Designing a nanobody against the cyanophage Pam3 baseplate plug protein gp18

The target was a gp18 domain-containing protein, or possibly a single domain of it, from the baseplate plug of cyanophage Pam3.

Target sequence: MIYITVPDENDSLSQITINETDYNIRFTYNECYDYWSFGLYNSDEEPVVAMTRIVPNFPLFHFYSGGSLPDGVFGCISDTEKVGREAFNEGTAEFVFIPSDEMDE

Its binding site combined strands (including Y3, I77, E94 and I98), loops (including M1, N57 to P59 and D79) and helical residues such as D101 and E102. The binder was a 119-residue nanobody, numbered sequentially along its chain.

Starting nanobody: QVQLVESGGGLVQAGGSLRLSCAASGSISGLLAMGWYRQAPGKQRELVATISSKDEPEYADSVKGRFTISRDNAKNTVYLQMNSLKPEDTAVYYCRHLVWRDLPLITYWGQGTQVTVSS

A model of the two together, with the target as the first chain:
């Protein structure tokens, strides 16, 4: 399981490596409706995962038929049902990638 | 229903060692991770160490080289060996198990065990 840093910014783009493949991950916070979203881009800056609302404690699973998807699921571990602006800063929420081979246990 | 029971906390002198244990009641299927978090008074809860279902450990930078996370053969018990303890390590230590069964993702927390490191 990979713990992913969510920067303290309303819109950020960071590099992450999953299974030796580099991606760019974008996090956005919507102040009007009070939610976070994430998106994933390959090294050519093409979207691999469209911007998807982060909801707690469910796999964040959104397909493009792009063929370069990482083998696993993204998720948000949360103590609460609402993932507010400060949730990642306060440690009440964590953003993770769960490889498929870790989910077979 | 899973219940987590921590033990091994207490008072120790700086430079000393403690071993925390966390035992889960009942059978756990779909275990993704086990870990230790800590919270000092007036501070936010922070990750100390985690171990995945594939026995891959991860540590906070502040404890690397001093703390070791492990689990037993049954994988129902997780341990934290804490060496070279510092006053800054003083906190309530919480065990967490993260479970994926179907939906949703489920978190179990222990009640916490106090660790106090005197100078």
């Amino acid at each position: 399981m990979i713990y992913i840093t969510v920067p303290d910014e309303n819109d950020s783009l960071s590099q992450i490596t999953i299974n030796e493949t580099d991606y760019n991950i974008r996090f956005t916070y919507n102040e009007c409706y009070d939610y976070w979203s994430f998106g994933l881009y390959n090294s050519d800056e093409e979207p691999v995962v469209a911007m998807t609302r982060i909801v707690p404690n469910f796999p964040l699973f959104h397909f493009y038929s792009g063929g370069s998807l990482p083998d696993g699921v993204f998720g948000c571990i949360s103590d609460t049902e609402k993932v507010g602006r400060e949730a990642f800063n306060e440690g009440t929420a964590e953003f993770v990638f769960i490889p498929s081979d870790e989910m077979d246990e | 229903q899973v219940q987590l029971v921590e033990s091994g906390g207490g008072l120790v002198q700086a430079g000393g060692s403690l071993r925390l244990s966390c035992a889960a009641s009942g059978s756990i299927s779909g275990l993704l991770a086990m870990g230790w978090y800590r919270q000092a008074p007036g501070k936010q809860r922070e990750l100390v160490a985690t171990i995945s279902s594939k026995d891959e450990p991860e540590y906070a930078d502040s404890v690397k080289g001093r703390f070791t996370i492990s689990r037993d053969n049954a994988k129902n018990t997780v341990y934290l060996q804490m060496n070279s303890l510092k006053p800054e390590d003083t906190a309530v230590y919480y065990c967490r198990h993260l479970v994926w069964r179907d939906l949703p993702l489920i978190t179990y927390w222990g009640q916490g065990t106090q660790v106090t490191v005197s100078s």

All structures here were modelled, so every effect on binding is a prediction, not a measurement. Each design mutated the baseline, the best nanobody up to that point, and was compared with it.

1. L31I with L105S was predicted to bind worse. In CDR3, L105 had rested against target N57 and shared a backbone hydrogen bond with it, while L31 in CDR1 had no lasting contact. The mutant could not be placed reliably. Serine keeps the backbone groups but offers little nonpolar surface, a possible cost that could not be separated from L31I.

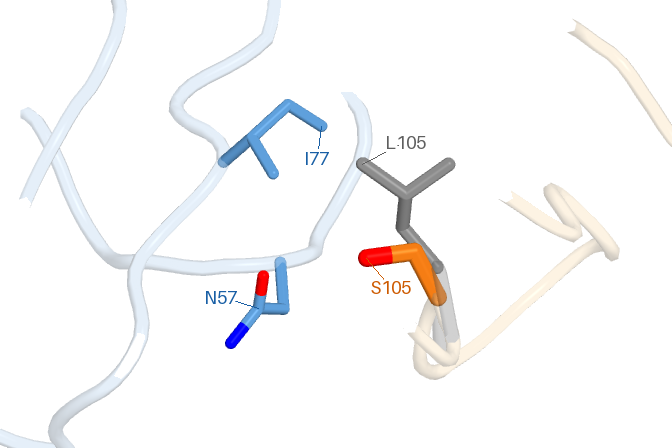
L105S near target N57 and I77, with the old side chain gray, the new one orange and target residues blue. Only one of the repeated predictions is pictured each time, with dashes for its possible hydrogen bonds; the text goes by what most predictions agree on, which may be fewer bonds.

2. S29T with K54F ranked far lower, and its binding position was uncertain. S29 in CDR1 had made no persistent contact, but K54 in CDR2 had lain against the target's acidic D101 and E102. Replacing a positive side chain with an aromatic ring probably suited that patch poorly.

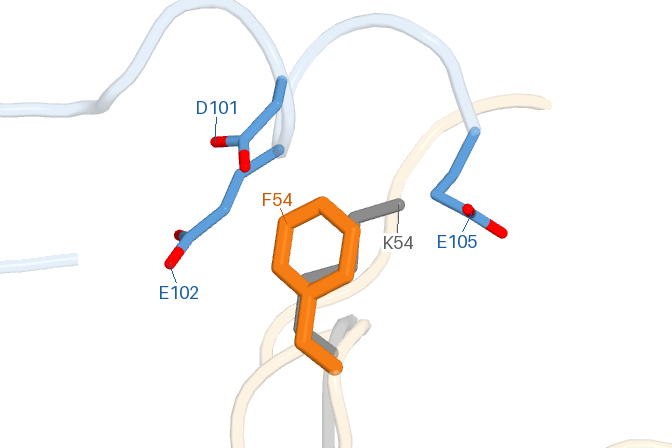
K54F overlaid on the baseline pose, near target D101, E102 and E105.

3. L105F strengthened the modelled interaction and became the baseline. Phenylalanine kept leucine's contact and backbone hydrogen bond with target N57, while also reaching F58, P59, G75, I77 and I98. The broad ring apparently filled a largely nonpolar patch that leucine had left open. Nearby, the nanobody's W100 gained contact with target M103.

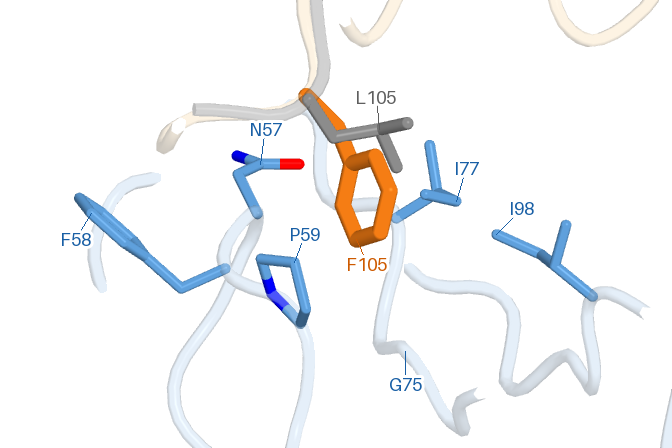
L105F among target N57, F58, P59, G75, I77 and I98.

4. A33V with S52H was computed to be highly unfavorable. A33 in CDR1 had only grazed target M1 and Y3, and S52 in CDR2 had sat against target E102. Both replacements were larger, so crowding was plausible, but no dependable model of the complex emerged to show it.

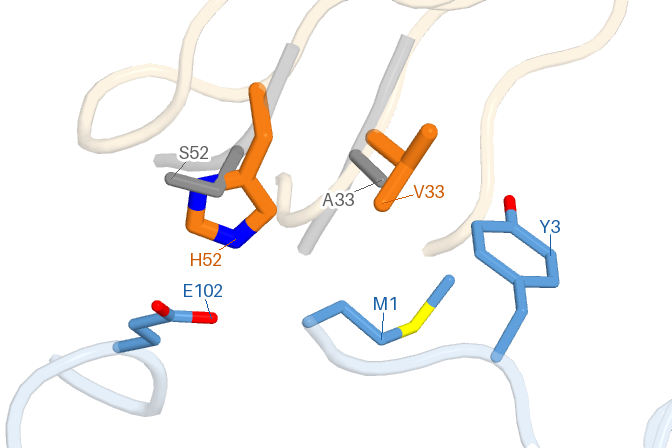
S52H and A33V near target M1, Y3 and E102.

5. L32I left predicted binding essentially unchanged, and the baseline stayed. This CDR1 leucine had touched target M1, I98 and M103, whereas isoleucine retained only I98. Nonpolar contact with I98 may have been enough at this position.

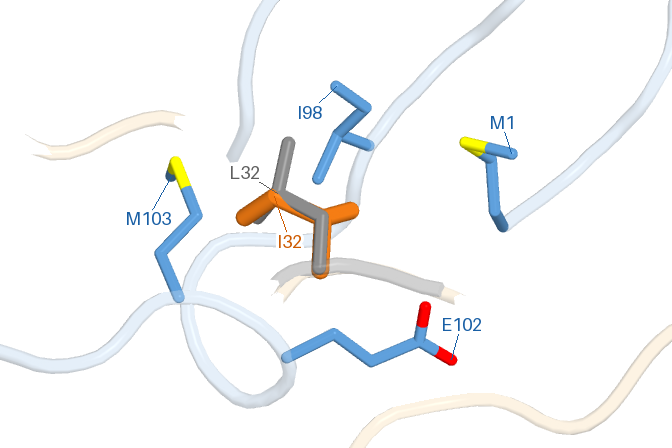
L32I beside target M1, I98, E102 and M103.

6. L31I with S52R was predicted to bind much worse. The nanobody's L31 had just brushed target E105, and its S52 had contacted target E102. Arginine might seem a natural partner for that glutamate, yet the mutant found no convincing placement. As with histidine in design 4, bulk at position 52 may have been the problem, although neither substitution was tested alone.

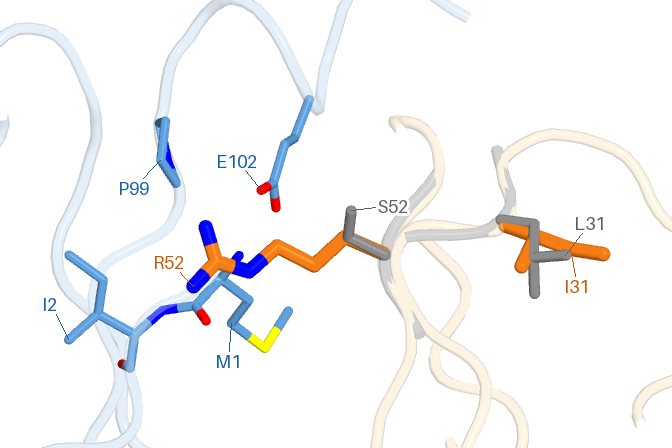
S52R and L31I overlaid on the baseline pose, near target M1, I2, P99 and E102.

7. R96W alone made the modelled interaction far weaker and left the binding position unresolved. At the base of CDR3, R96 had formed a salt bridge with target E94 and a hydrogen bond with target Y3. Tryptophan is neutral, rigid and bulky, so it could not replace the charge pairing and may also have fitted badly.

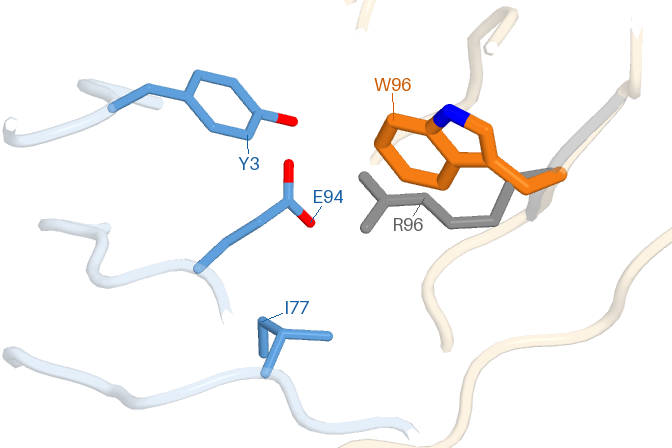
R96W overlaid on the baseline pose, near target Y3, I77 and E94.

8. S53L with F105H was predicted to destabilize the complex severely, and no trustworthy arrangement was found. S53 in CDR2 had hydrogen-bonded to the backbone of target E102, which a leucine side chain cannot do. Histidine kept a ring at nanobody position 105, but a smaller, more polar one for the patch around target F58 and I77. Either change could have been responsible.

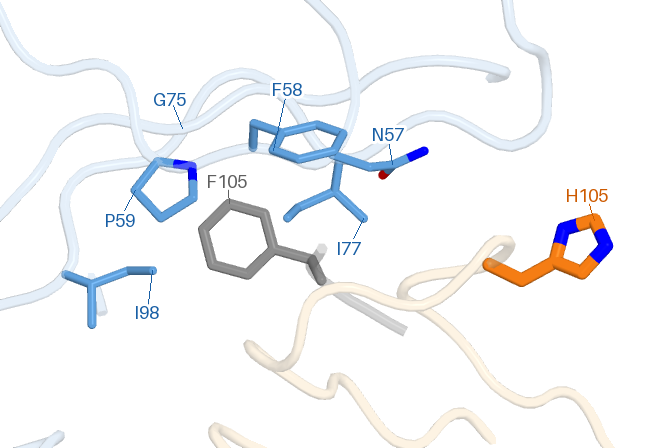
F105H overlaid on the baseline pose, among target N57, F58, P59, G75, I77 and I98.

9. L32Y with R96Y ranked far below the baseline, with its position on the target in doubt. Like tryptophan in design 7, tyrosine at 96 removed the charge that had paired with target E94. That might have sufficed, so little could be learned about tyrosine in place of L32, beside target M1, I98 and M103.

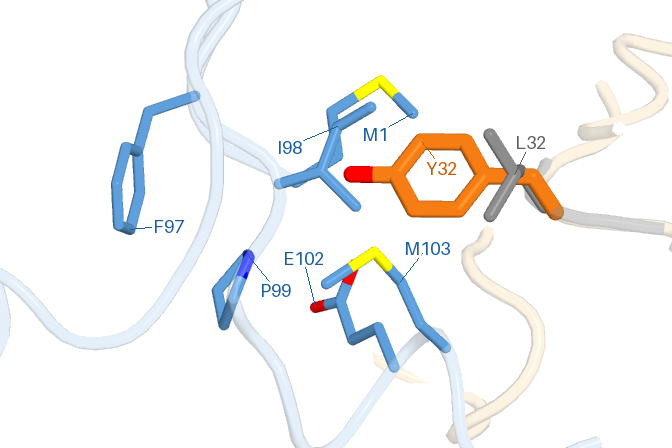
L32Y overlaid on the baseline pose, near target M1, I98, E102 and M103.

10. L103S was computed to be roughly neutral and was not kept. The CDR3 leucine had leaned on target F58, while serine only skimmed F58 and P59. A large nonpolar side chain therefore seemed dispensable here.

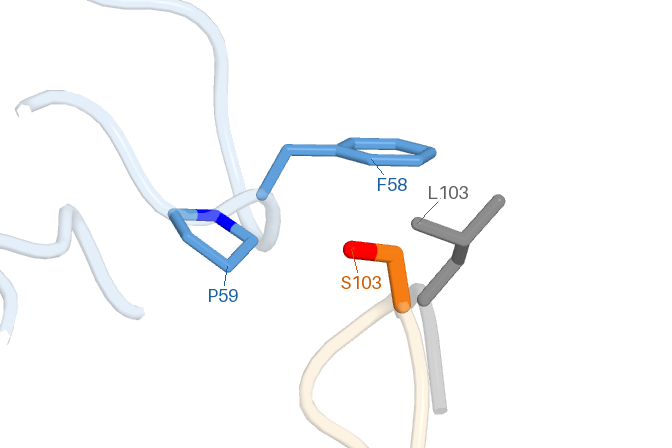
L103S beside target F58 and P59.

11. With T50K and L98D, the modelled interaction became much weaker and the fit ambiguous. T50 in CDR2 had contacted target Y3, and L98 in CDR3 had nestled against target M1 and I77. Both mutations put charges beside hydrophobic or aromatic side chains, where shedding water would probably be costly.

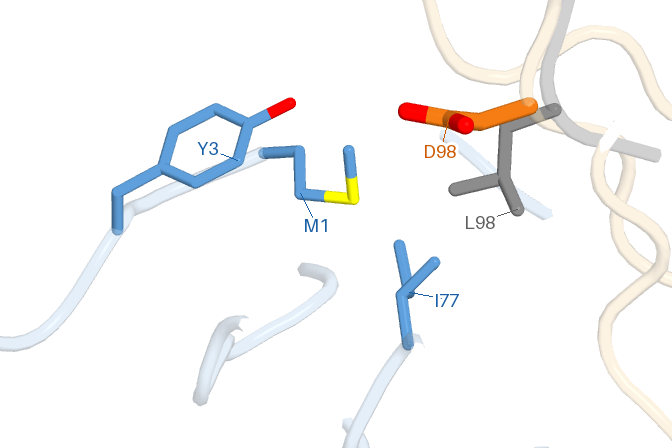
L98D near target M1, Y3 and I77.

12. L98Q with F105S was predicted to bind far worse and yielded no reliable complex. Both original CDR3 side chains had touched target I77, with L98 also meeting target M1 and F105 covering the patch around target F58. The replacements were uncharged but polar, suggesting that this surface needed hydrophobic partners, though the individual effects remained unknown.

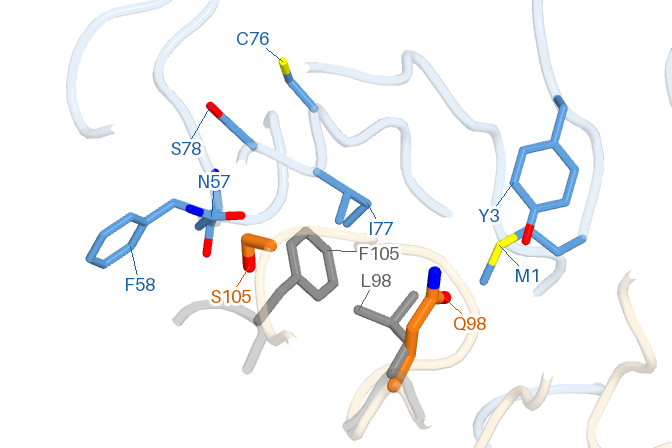
F105S and L98Q overlaid on the baseline pose, near target M1, Y3, N57, F58 and I77.

13. E58I with L103G ranked higher, and both entered the baseline. In CDR2, E58 had made only glancing contact with target M1 and Y3, whereas isoleucine settled against Y3. In CDR3, glycine gave up leucine's firm contact with target F58, much as serine had without penalty. A nonpolar neighbor for Y3 and one less negative charge near an acidic target could explain the gain, but glycine may also have contributed.

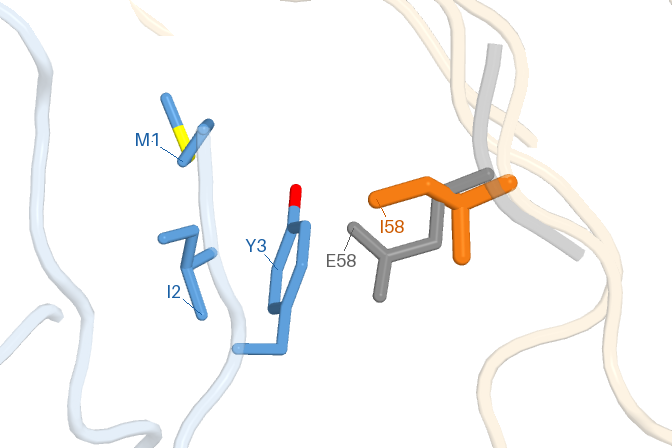
E58I beside target M1, I2 and Y3.

14. L31E made no appreciable difference to the ranking, so the leucine stayed. It had lightly touched target E102 and E105, and glutamate remained in marginal contact with E105. This CDR1 position was probably too peripheral for the added charge to matter.

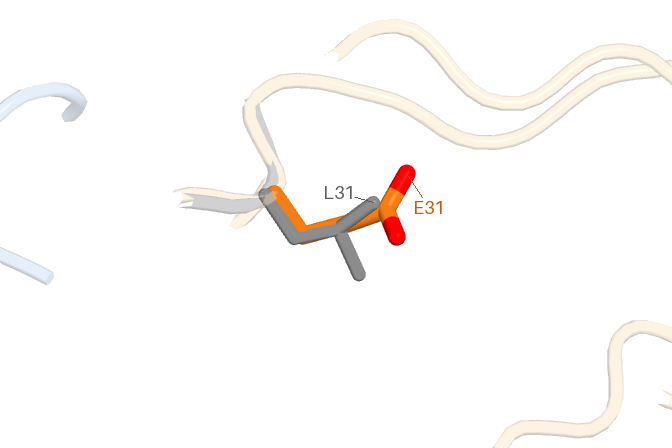
L31E, with no target residue close enough to be drawn.

15. G103M with F105M was computed to be strongly unfavorable. At nanobody position 103, faint contact with target F58 and P59 disappeared. Methionine at 105 kept the backbone hydrogen bond with target N57 and touched N57 and G75, but lost F58, P59, I77 and I98. This nearly reversed the contacts gained in design 3, suggesting that hydrophobicity without the ring's shape was insufficient, though G103M may have shared the blame.

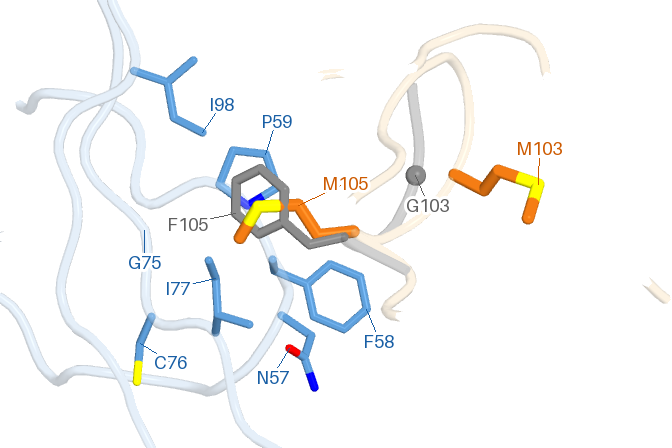
F105M and G103M near target N57, F58, P59, G75, I77 and I98.

16. D102G with T107I was predicted to stabilize the complex, and both CDR3 mutations were kept. Nanobody position 102 had no stable contact before or after. T107 had scarcely reached target I77, whereas isoleucine lay against I77 and S78. In the framework, L47 gained contact with target Y3 and W109 with target D79, while the nanobody's R96 lost its hydrogen bond to Y3. Better nonpolar coverage may have helped, as may removing another negative charge or loosening the loop.

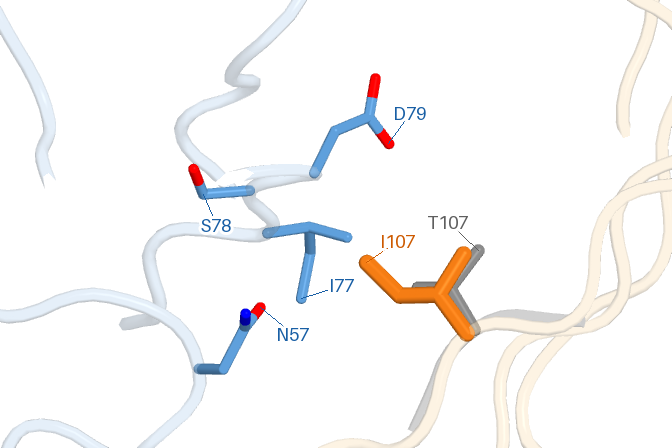
T107I near target N57, I77, S78 and D79.

Design 16 was the best overall, carrying E58I, D102G, L103G, L105F and T107I. It ranked far above the starting nanobody, and its interface was predicted with confidence.

Final nanobody: QVQLVESGGGLVQAGGSLRLSCAASGSISGLLAMGWYRQAPGKQRELVATISSKDEPIYADSVKGRFTISRDNAKNTVYLQMNSLKPEDTAVYYCRHLVWRGGPFIIYWGQGTQVTVSS

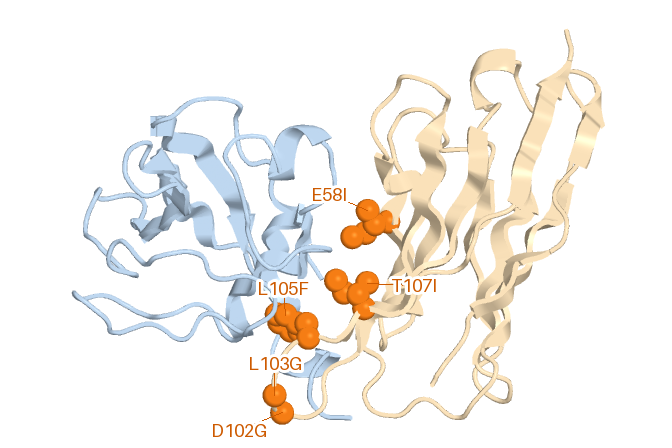
The final complex, with the target pale blue, the nanobody pale orange and side chains that differ from the start as orange spheres.

For this target, the predictions favored a hydrophobic center, above all phenylalanine at nanobody position 105 to cover the patch around target F58, P59, I77 and I98. The nanobody's L32, L98 and W100 supplied further nonpolar contact. Isoleucines at 58 and 107, meeting target Y3 and I77 respectively, each arrived with a glycine in a higher-ranking design.

Around that center, the models favored keeping arginine at nanobody position 96 to pair with target E94. In the final model, the nanobody's Y37 also hydrogen-bonded to E94, its R45 and W109 engaged target D79, and its S53 and K54 bonded to the backbone of target E102 and D101. Nanobody position 31 tolerated glutamate, and 103 tolerated small residues.

The clearest predicted change to avoid was an aromatic residue at nanobody position 96. Paired mutations also cautioned against polar residues at 98, polar residues or methionine at 105, bulk at 52, and losing the polar side chains at 53 and 54.